# Substitutions in a minibinder for a ubiquitin-like domain-containing protein

The target was a ubiquitin-like domain-containing protein from Pentapetalae.

Target sequence: MAKLKVAGAWVGVLEVELDNWTVPMLRAEVARRSNLGTESINLISAGKVLRDDDGSQKLSQLGLKNNSKVLSSRVAVDEGKSLKAKFLAEEERIARLARLNGLGAEAASLPSSQQGVLGD

Starting binder sequence: SKKLKLLIFKRRIKKQKAIIKYLKKKAKGDKELQELVDAVSEANDEAYDIYEKFKKSGDKKIADDLTDFLLKIAIFLINLAIEIKKANQ

The predicted pose of the binder on its target:
Amino acid sequence: MAKLKVAGAWVGVLEVELDNWTVPMLRAEVARRSNLGTESINLISAGKVLRDDDGSQKLSQLGLKNNSKVLSSRVAVDEGKSLKAKFLAEEERIARLARLNGLGAEAASLPSSQQGVLGD
Amino acid sequence: SKKLKLLIFKRRIKKQKAIIKYLKKKAKGDKELQELVDAVSEANDEAYDIYEKFKKSGDKKIADDLTDFLLKIAIFLINLAIEIKKANQ
């Protein structure tokens, strides 16, 4: 038995069997505890998005260990669309700036400016 | 292009790092919230490792995986910011 520290859609500690549990099993347990449908939950841990298509692999094979942190998030349709749209808009803005600063075939030469301030 | 994607990924990772730094300050005095901020900080550091792999290989699958990973971190950060705001009220 190992402990997973879950945060986000549900906050708590799950006792799991890392060698026997799969991502669908973990997702189902988080969904049950948070009163959300399994389709409404994203899980990330160990540098990965934990997807059901990894479902034949055990949690230990995915790099989870005792006291691993599992980040869960609700997939709200409107929030997800808004954030994805912001990501796409940022990409388009950066591409436009690269074209304006580029000289012909050097459109791949990107501005080296960095924006380190966010949210104030 | 690969150079454009590299810039975008680096800027997004850096923006998320700044948000995490801000949330660390707002989470002071709450050990559970601090642990959550530390966890997402670790995830954002892992995103940088994936970025370096993409930089070396140019593999489109690695870029697609990184895009999805960064999006999921950003969603988590929004949820965490809400929880921290509730705790400070």

All structures and binding effects described here came from computation rather than measurement.

## Step 1

Phenylalanine went in place of Ile78, which sat in the binder's third helix against the target's helical Leu83. The substitution seemed to help predicted binding and was carried forward. Phe78 kept Leu83 and also reached target Glu79, so the larger ring probably covered more of that helix.

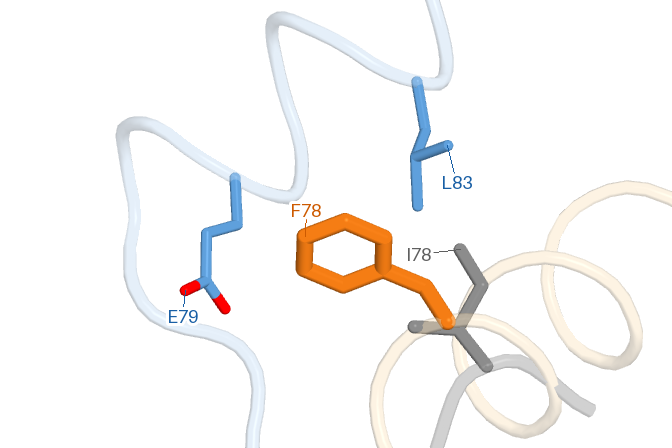
Phenylalanine in place of Ile78 near target Glu79 and Leu83, with the old side chain gray, the new one orange and target residues blue. Here and below, any dashes link polar atoms that lie close in one sampled model; a bond that most other predictions lack is treated as absent in the text.

## Step 2

The binder took lysine in place of Leu4, aspartate in place of Leu71 and glutamate in place of Phe76. On the target, these had respectively touched Ala95; the helical Leu83, Lys84 and Phe87; and Ala7, Gly8, Leu71, Ser72 and Ser73. The variant showed greatly reduced predicted binding and was dropped. It had no reliable pose, perhaps because charges had replaced nonpolar packing groups.

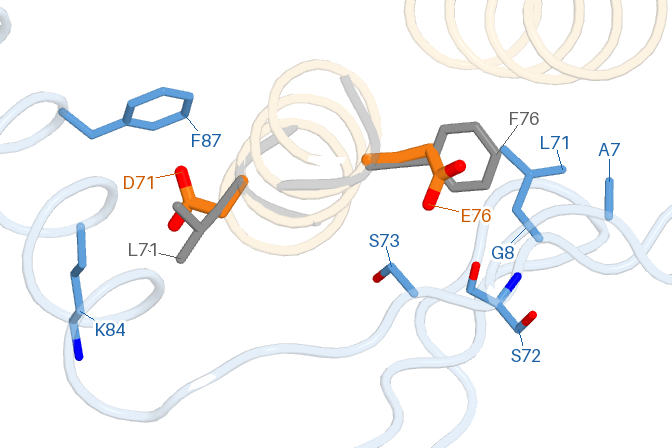
Aspartate and glutamate in place of binder Leu71 and Phe76, overlaid on the parent's pose near target Ala7, Leu71 and Phe87.

## Step 3

Asparagine went in place of Leu36, a second-helix residue touching target Ala7, and glutamine in place of Asn79, which hydrogen-bonded to the backbone of target Arg74. Under these substitutions, predicted affinity went up, and both joined the parent sequence. Gln79 kept its bond, while Asn36 made a new one to the backbone of target Gly8, although binder Phe78 left Leu83. The added bond plausibly helped, but this step did not separate the substitutions.

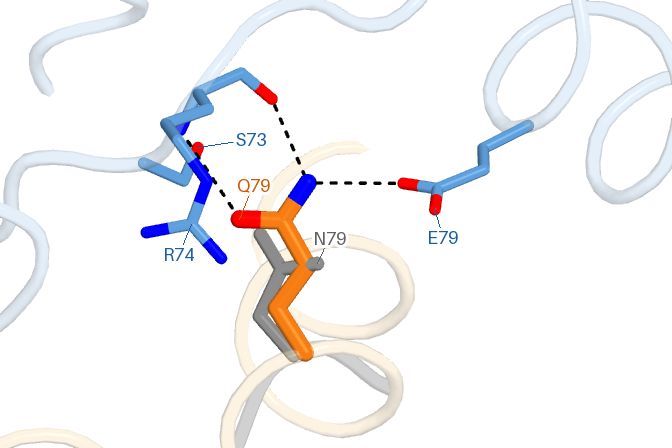
Glutamine in place of Asn79 beside target Ser73, Arg74 and Glu79.

## Step 4

Phenylalanine was tried in place of binder Leu71, which lay against target Leu83, Lys84 and Phe87. With it in place, modelled binding was about the same as for the parent sequence, which was retained. The ring met the same residues, suggesting room for either hydrophobic shape, while binder Arg11 and Arg12 lost salt bridges to target Glu90.

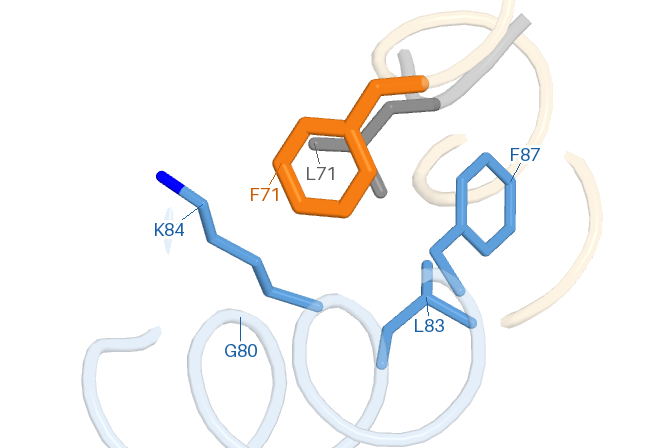
Phenylalanine in place of binder Leu71 near target Leu83, Lys84 and Phe87.

## Step 5

The binder received phenylalanine in place of Ile50, which touched the target's loop residue Gly47, and methionine in place of Phe76, which covered target Ala7, Gly8, Leu71 and Ser72. Predicted affinity registered a steep decline from the parent sequence, and both were discarded. The complex could not be modelled with confidence. Crowding at the loop or loss of the flat ring at 76 could have been responsible.

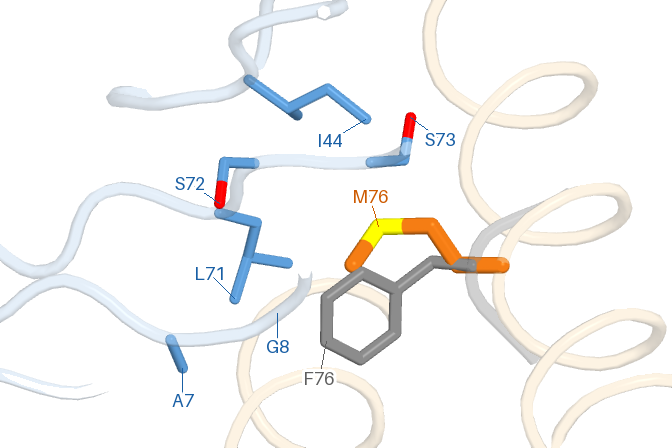
Methionine in place of Phe76 near target Ala7, Gly8, Leu71 and Ser72.

## Step 6

Glutamine went in place of Glu42, the salt-bridge partner of target Lys69, and isoleucine in place of binder Leu71, next to target Leu83, Lys84 and Phe87. The pair seemed not to matter for predicted binding and was not kept. Neutral Gln42 still touched Lys69, and Ile71 held Lys84 and Phe87 but not Leu83. A new salt bridge from binder Lys5 to target Glu91 may have offset the losses, which included Lys15's bridge to target Glu90.

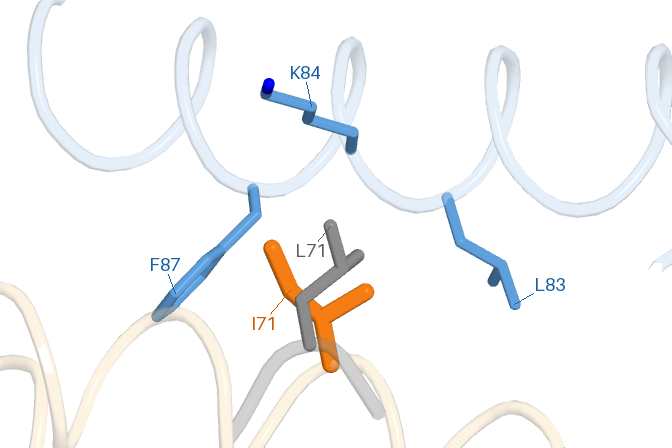
Isoleucine in place of binder Leu71 near target Leu83, Lys84 and Phe87.

## Step 7

Isoleucine was put in place of Glu32, which rested on Val11 in a target loop. The variant showed essentially unchanged predicted binding, so the parent sequence stood. Ile32 also touched Val11, and glutamate's methylene groups may already have supplied enough nonpolar surface there.

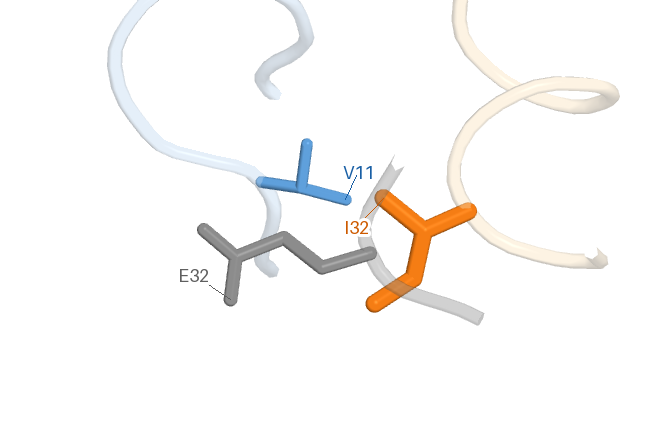
Isoleucine in place of Glu32 beside target Val11.

## Step 8

Aspartate went in place of Glu42, which paired with target Lys69, and alanine in place of Gln79, which bonded to the target's Arg74 backbone. Under these substitutions, computed affinity went down sharply, and neither was retained. Asp42 preserved the salt bridge, but Ala79 had no lasting target contact. The missing hydrogen bond was the likelier cause, though the shorter acid could have contributed.

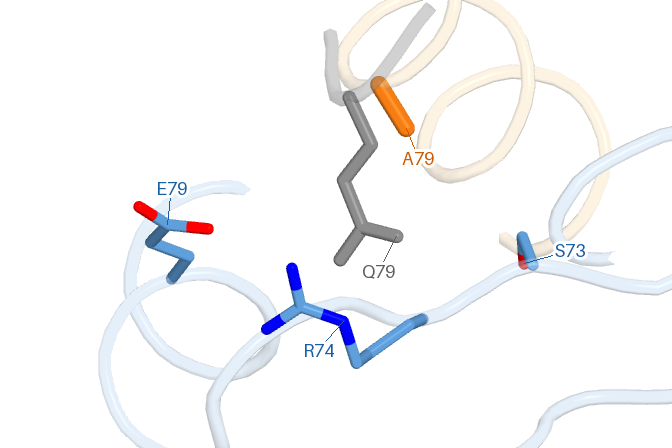
Alanine in place of Gln79 near target Ser73, Arg74 and Glu79.

## Step 9

Leucine was tried in place of Ala39, where the binder's second helix met the target's strand residue Leu71. With leucine in place, predicted binding was much weaker than for the parent sequence, so alanine stayed. Leu39 reached target Ala7 and Lys69 as well, but binder Lys15 lost its bridge to Glu90 and binder Glu46 left Ala46. The extra bulk probably disturbed a close fit.

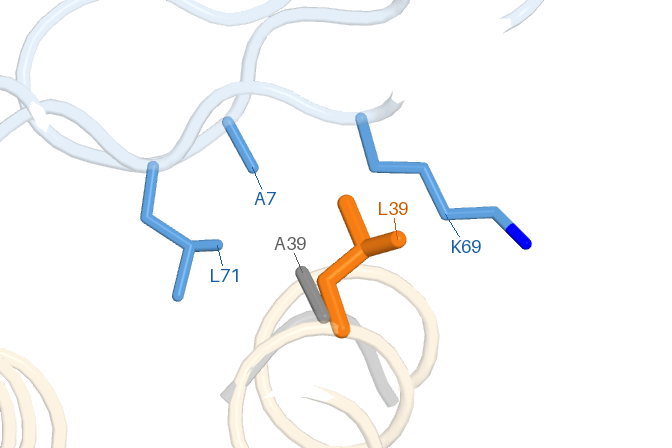
Leucine in place of Ala39 near target Ala7, Lys69 and Leu71.

## Step 10

The third helix took phenylalanine in place of Leu71 and serine in place of both Ala74 and Glu83. Binder Leu71 had touched target Leu83, Lys84 and Phe87, Ala74 had touched Phe87, and Glu83 had no persistent partner. Predicted affinity marked an improvement over the parent sequence, and all three were carried forward.

Phe71 and Ser74 kept those contacts, and Ser83 remained unengaged. Binder Leu70, Ile75 and Phe78 gained packing on target Phe87, Val75 and Leu83, respectively, while the arginine bridges to Glu90 were lost. Since Phe71 alone had been neutral, one or both serines probably contributed, perhaps by letting the helix settle differently.

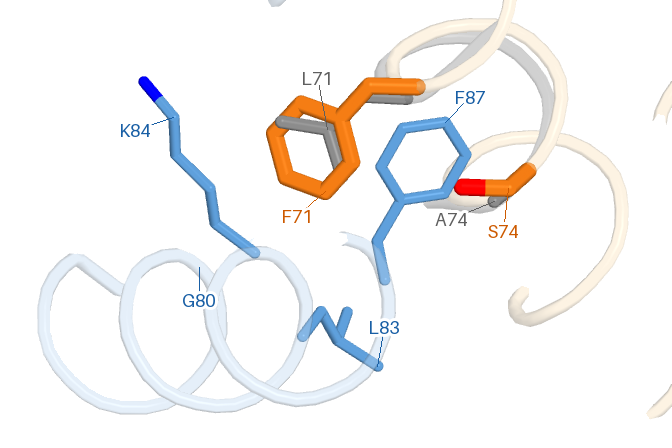
Phenylalanine and serine in place of binder Leu71 and Ala74 near target Leu83, Lys84 and Phe87.

## Step 11

Leucine went in place of Ala39, next to target Leu71, and lysine in place of Glu42, which bridged to target Lys69. The pair seemed to hurt predicted binding badly and was set aside. No dependable pose emerged. Leu39 had already fared poorly alone, and Lys42 may have added repulsion from Lys69.

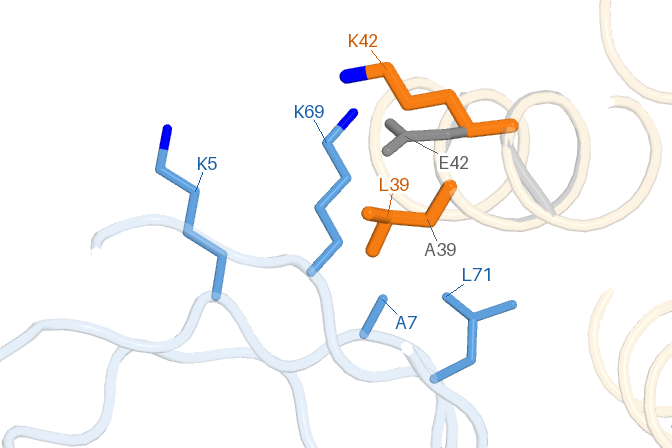
Leucine and lysine in place of Ala39 and Glu42, overlaid on the parent's pose near target Ala7, Lys69 and Leu71.

## Step 12

Alanine went in place of Leu4, a first-helix residue touching target Ala95, and methionine in place of Phe69, which lay on target Ile44, Gly47 and Lys48. The variant showed much lower modelled binding and was dropped. Ala4 no longer held the target, Met69 traded Lys48 for Val49, and neighboring binder residues Asp68 and Leu70 lost packing. Either the shortened side chain or the missing ring could have loosened the interface.

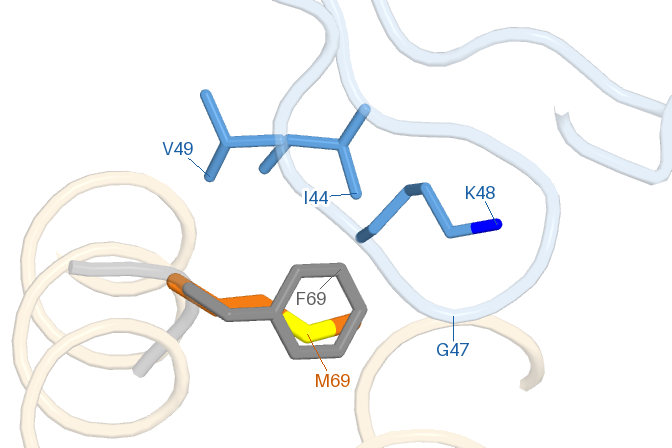
Methionine in place of Phe69 near target Ile44, Gly47, Lys48 and Val49.

## Step 13

Leucine was put in place of Asn36, the hydrogen-bond partner of the target's Gly8 backbone. Under this reversion, predicted affinity went down steeply, so asparagine stayed. The pose became uncertain. Leucine cannot make that side-chain bond, which apparently mattered in this parent, although the starting design had docked without it.

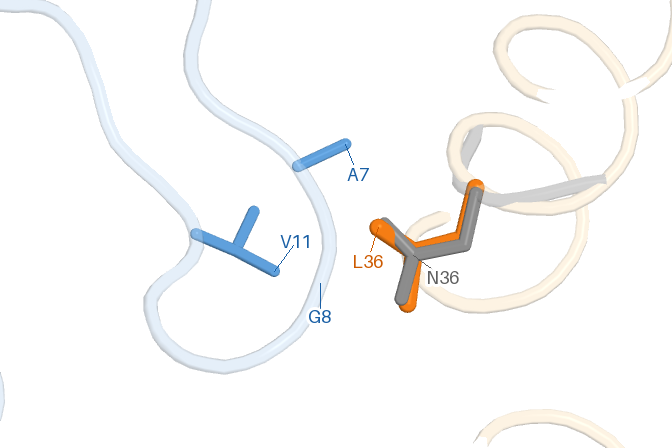
Leucine in place of Asn36, overlaid on the parent's pose near target Ala7, Gly8 and Val11.

## Step 14

Isoleucine went in place of Leu4, against target Ala95, and asparagine in place of Gln79, bonded to the target's Arg74 backbone. With these in place, expected binding roughly matched the parent sequence, which was kept. Both contacts survived, suggesting that these sites accepted small changes in shape when the chemistry was preserved.

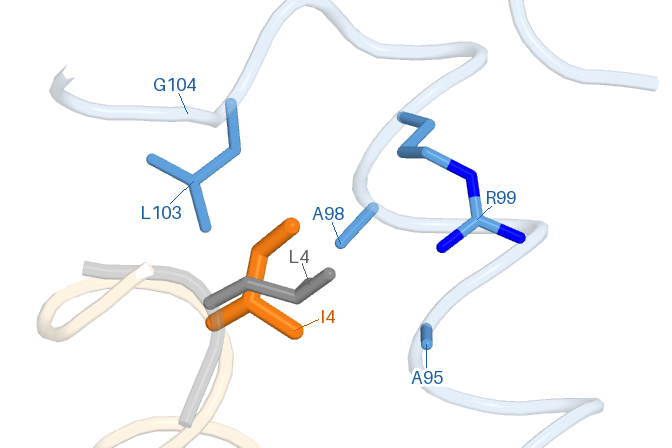
Isoleucine in place of Leu4 near target Ala95, Ala98 and Arg99.

## Step 15

The binder took glutamine in place of Glu46 and arginine in place of Gln79. Glu46 had touched target Ala46 and Gly47 and bonded to the Gly47 backbone, while Gln79 had bonded to the target's Arg74 backbone. Computed affinity showed a gain over the parent sequence, and both were adopted.

Gln46 kept the loop contacts without a charge. Arg79 retained the backbone bond and added a salt bridge to target Glu79, despite lying near the positive Arg74. That bridge offered a plausible explanation, but neither substitution was tested alone.

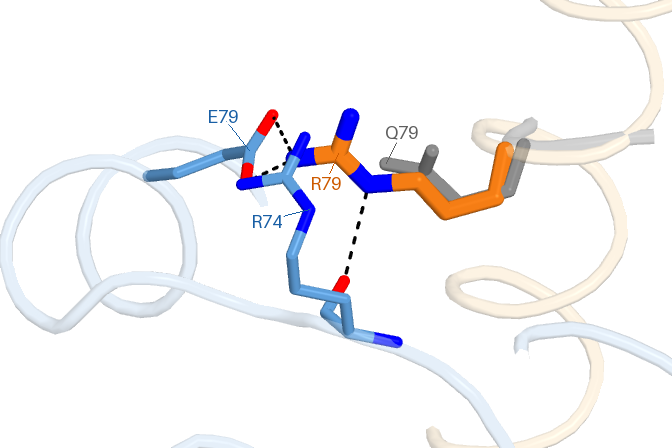
Arginine in place of Gln79 beside target Arg74 and Glu79.

## Step 16

Asparagine went in place of both Gln46 and Ser74, and glutamine in place of Ile75. Gln46 had bonded to the target's Gly47 backbone, Ser74 had only grazed target Phe87, and Ile75 had rested on target Leu83. The combination seemed to hurt predicted binding severely and was discarded. It yielded no trustworthy pose, possibly owing to shorter reach at 46 or polar amides beside the target's hydrophobic helix face.

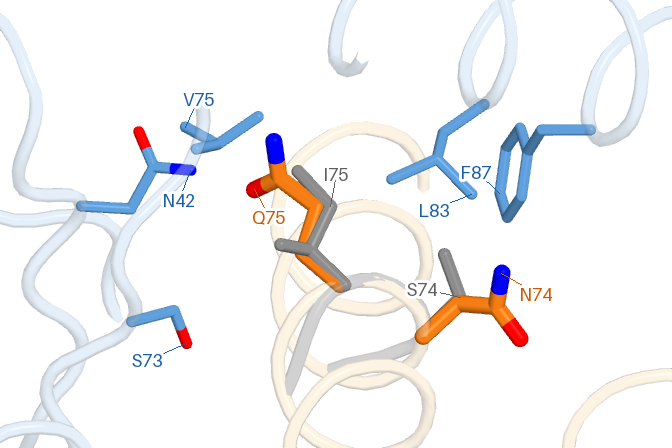
Asparagine and glutamine in place of Ser74 and Ile75, overlaid on the parent's pose near target Val75, Leu83 and Phe87.

## Step 17

Glycine went in place of both Glu42 and Ile75, and glutamine in place of Thr67. On the target, Glu42 had bridged to Lys69, Ile75 had touched Leu83, and Thr67 had brushed Phe87. The variant showed far weaker predicted binding and was not kept. Its placement was unresolved. The glycines removed contacting side chains and may also have destabilized the binder's helices.

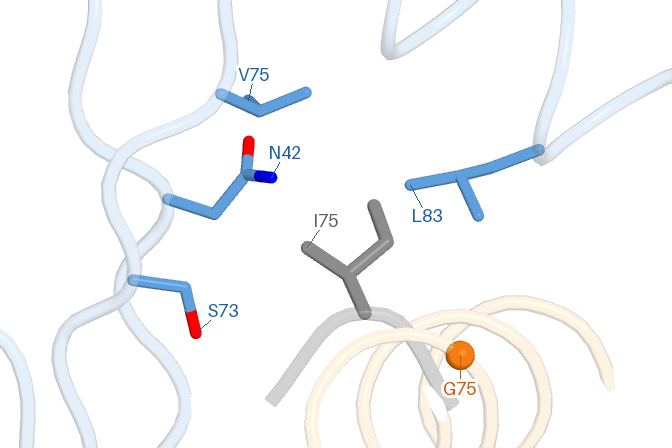
Glycine in place of Ile75, overlaid on the parent's pose near target Val75 and Leu83.

## The resulting design

The best design came from step 15. It had a confidently modelled interface and was predicted to bind far better than the start, from which it differed by Asn36, Gln46, Phe71, Ser74, Phe78, Arg79 and Ser83.

Final binder sequence: SKKLKLLIFKRRIKKQKAIIKYLKKKAKGDKELQENVDAVSEANDQAYDIYEKFKKSGDKKIADDLTDFLFKISIFLFRLAISIKKANQ

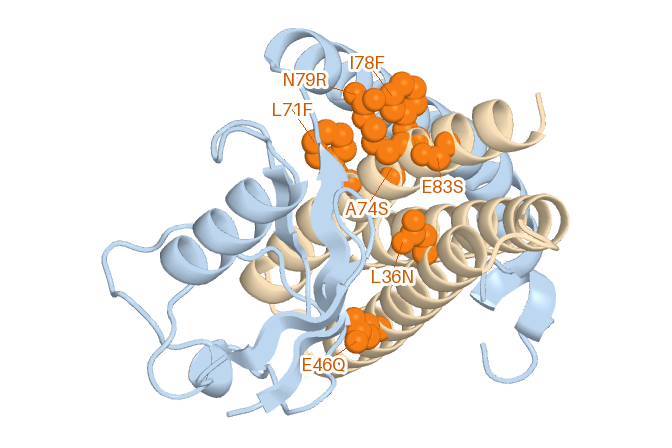
The final complex, with the target pale blue, the binder pale orange and side chains that differ from the start as orange spheres.

## What the predictions favored

The predictions favored hydrophobic side chains at binder positions 71, 75 and 78 against the target helix bearing Leu83 and Phe87. They also favored keeping Phe69 over target Ile44 and its neighboring loop, Phe76 over target Ala7 and Leu71, and leucine or isoleucine at binder position 4. Evidence for keeping binder residues 4, 69, 75 and 76 came only from combined substitutions.

Polar contacts complemented this packing. Binder Asn36 and Gln46 bonded to the backbones of target Gly8 and Gly47, and position 79 suited a hydrogen-bond donor for the Arg74 backbone, with arginine also reaching target Glu79. Binder Glu42 paired with target Lys69, though a variant with glutamine was tolerated.

The clearest things to avoid were leucine at binder position 36 and leucine's bulk at 39. Less directly, the predictions argued against charges at the hydrophobic sites, methionine in place of the rings at 69 and 76, and glycine at helical contact positions.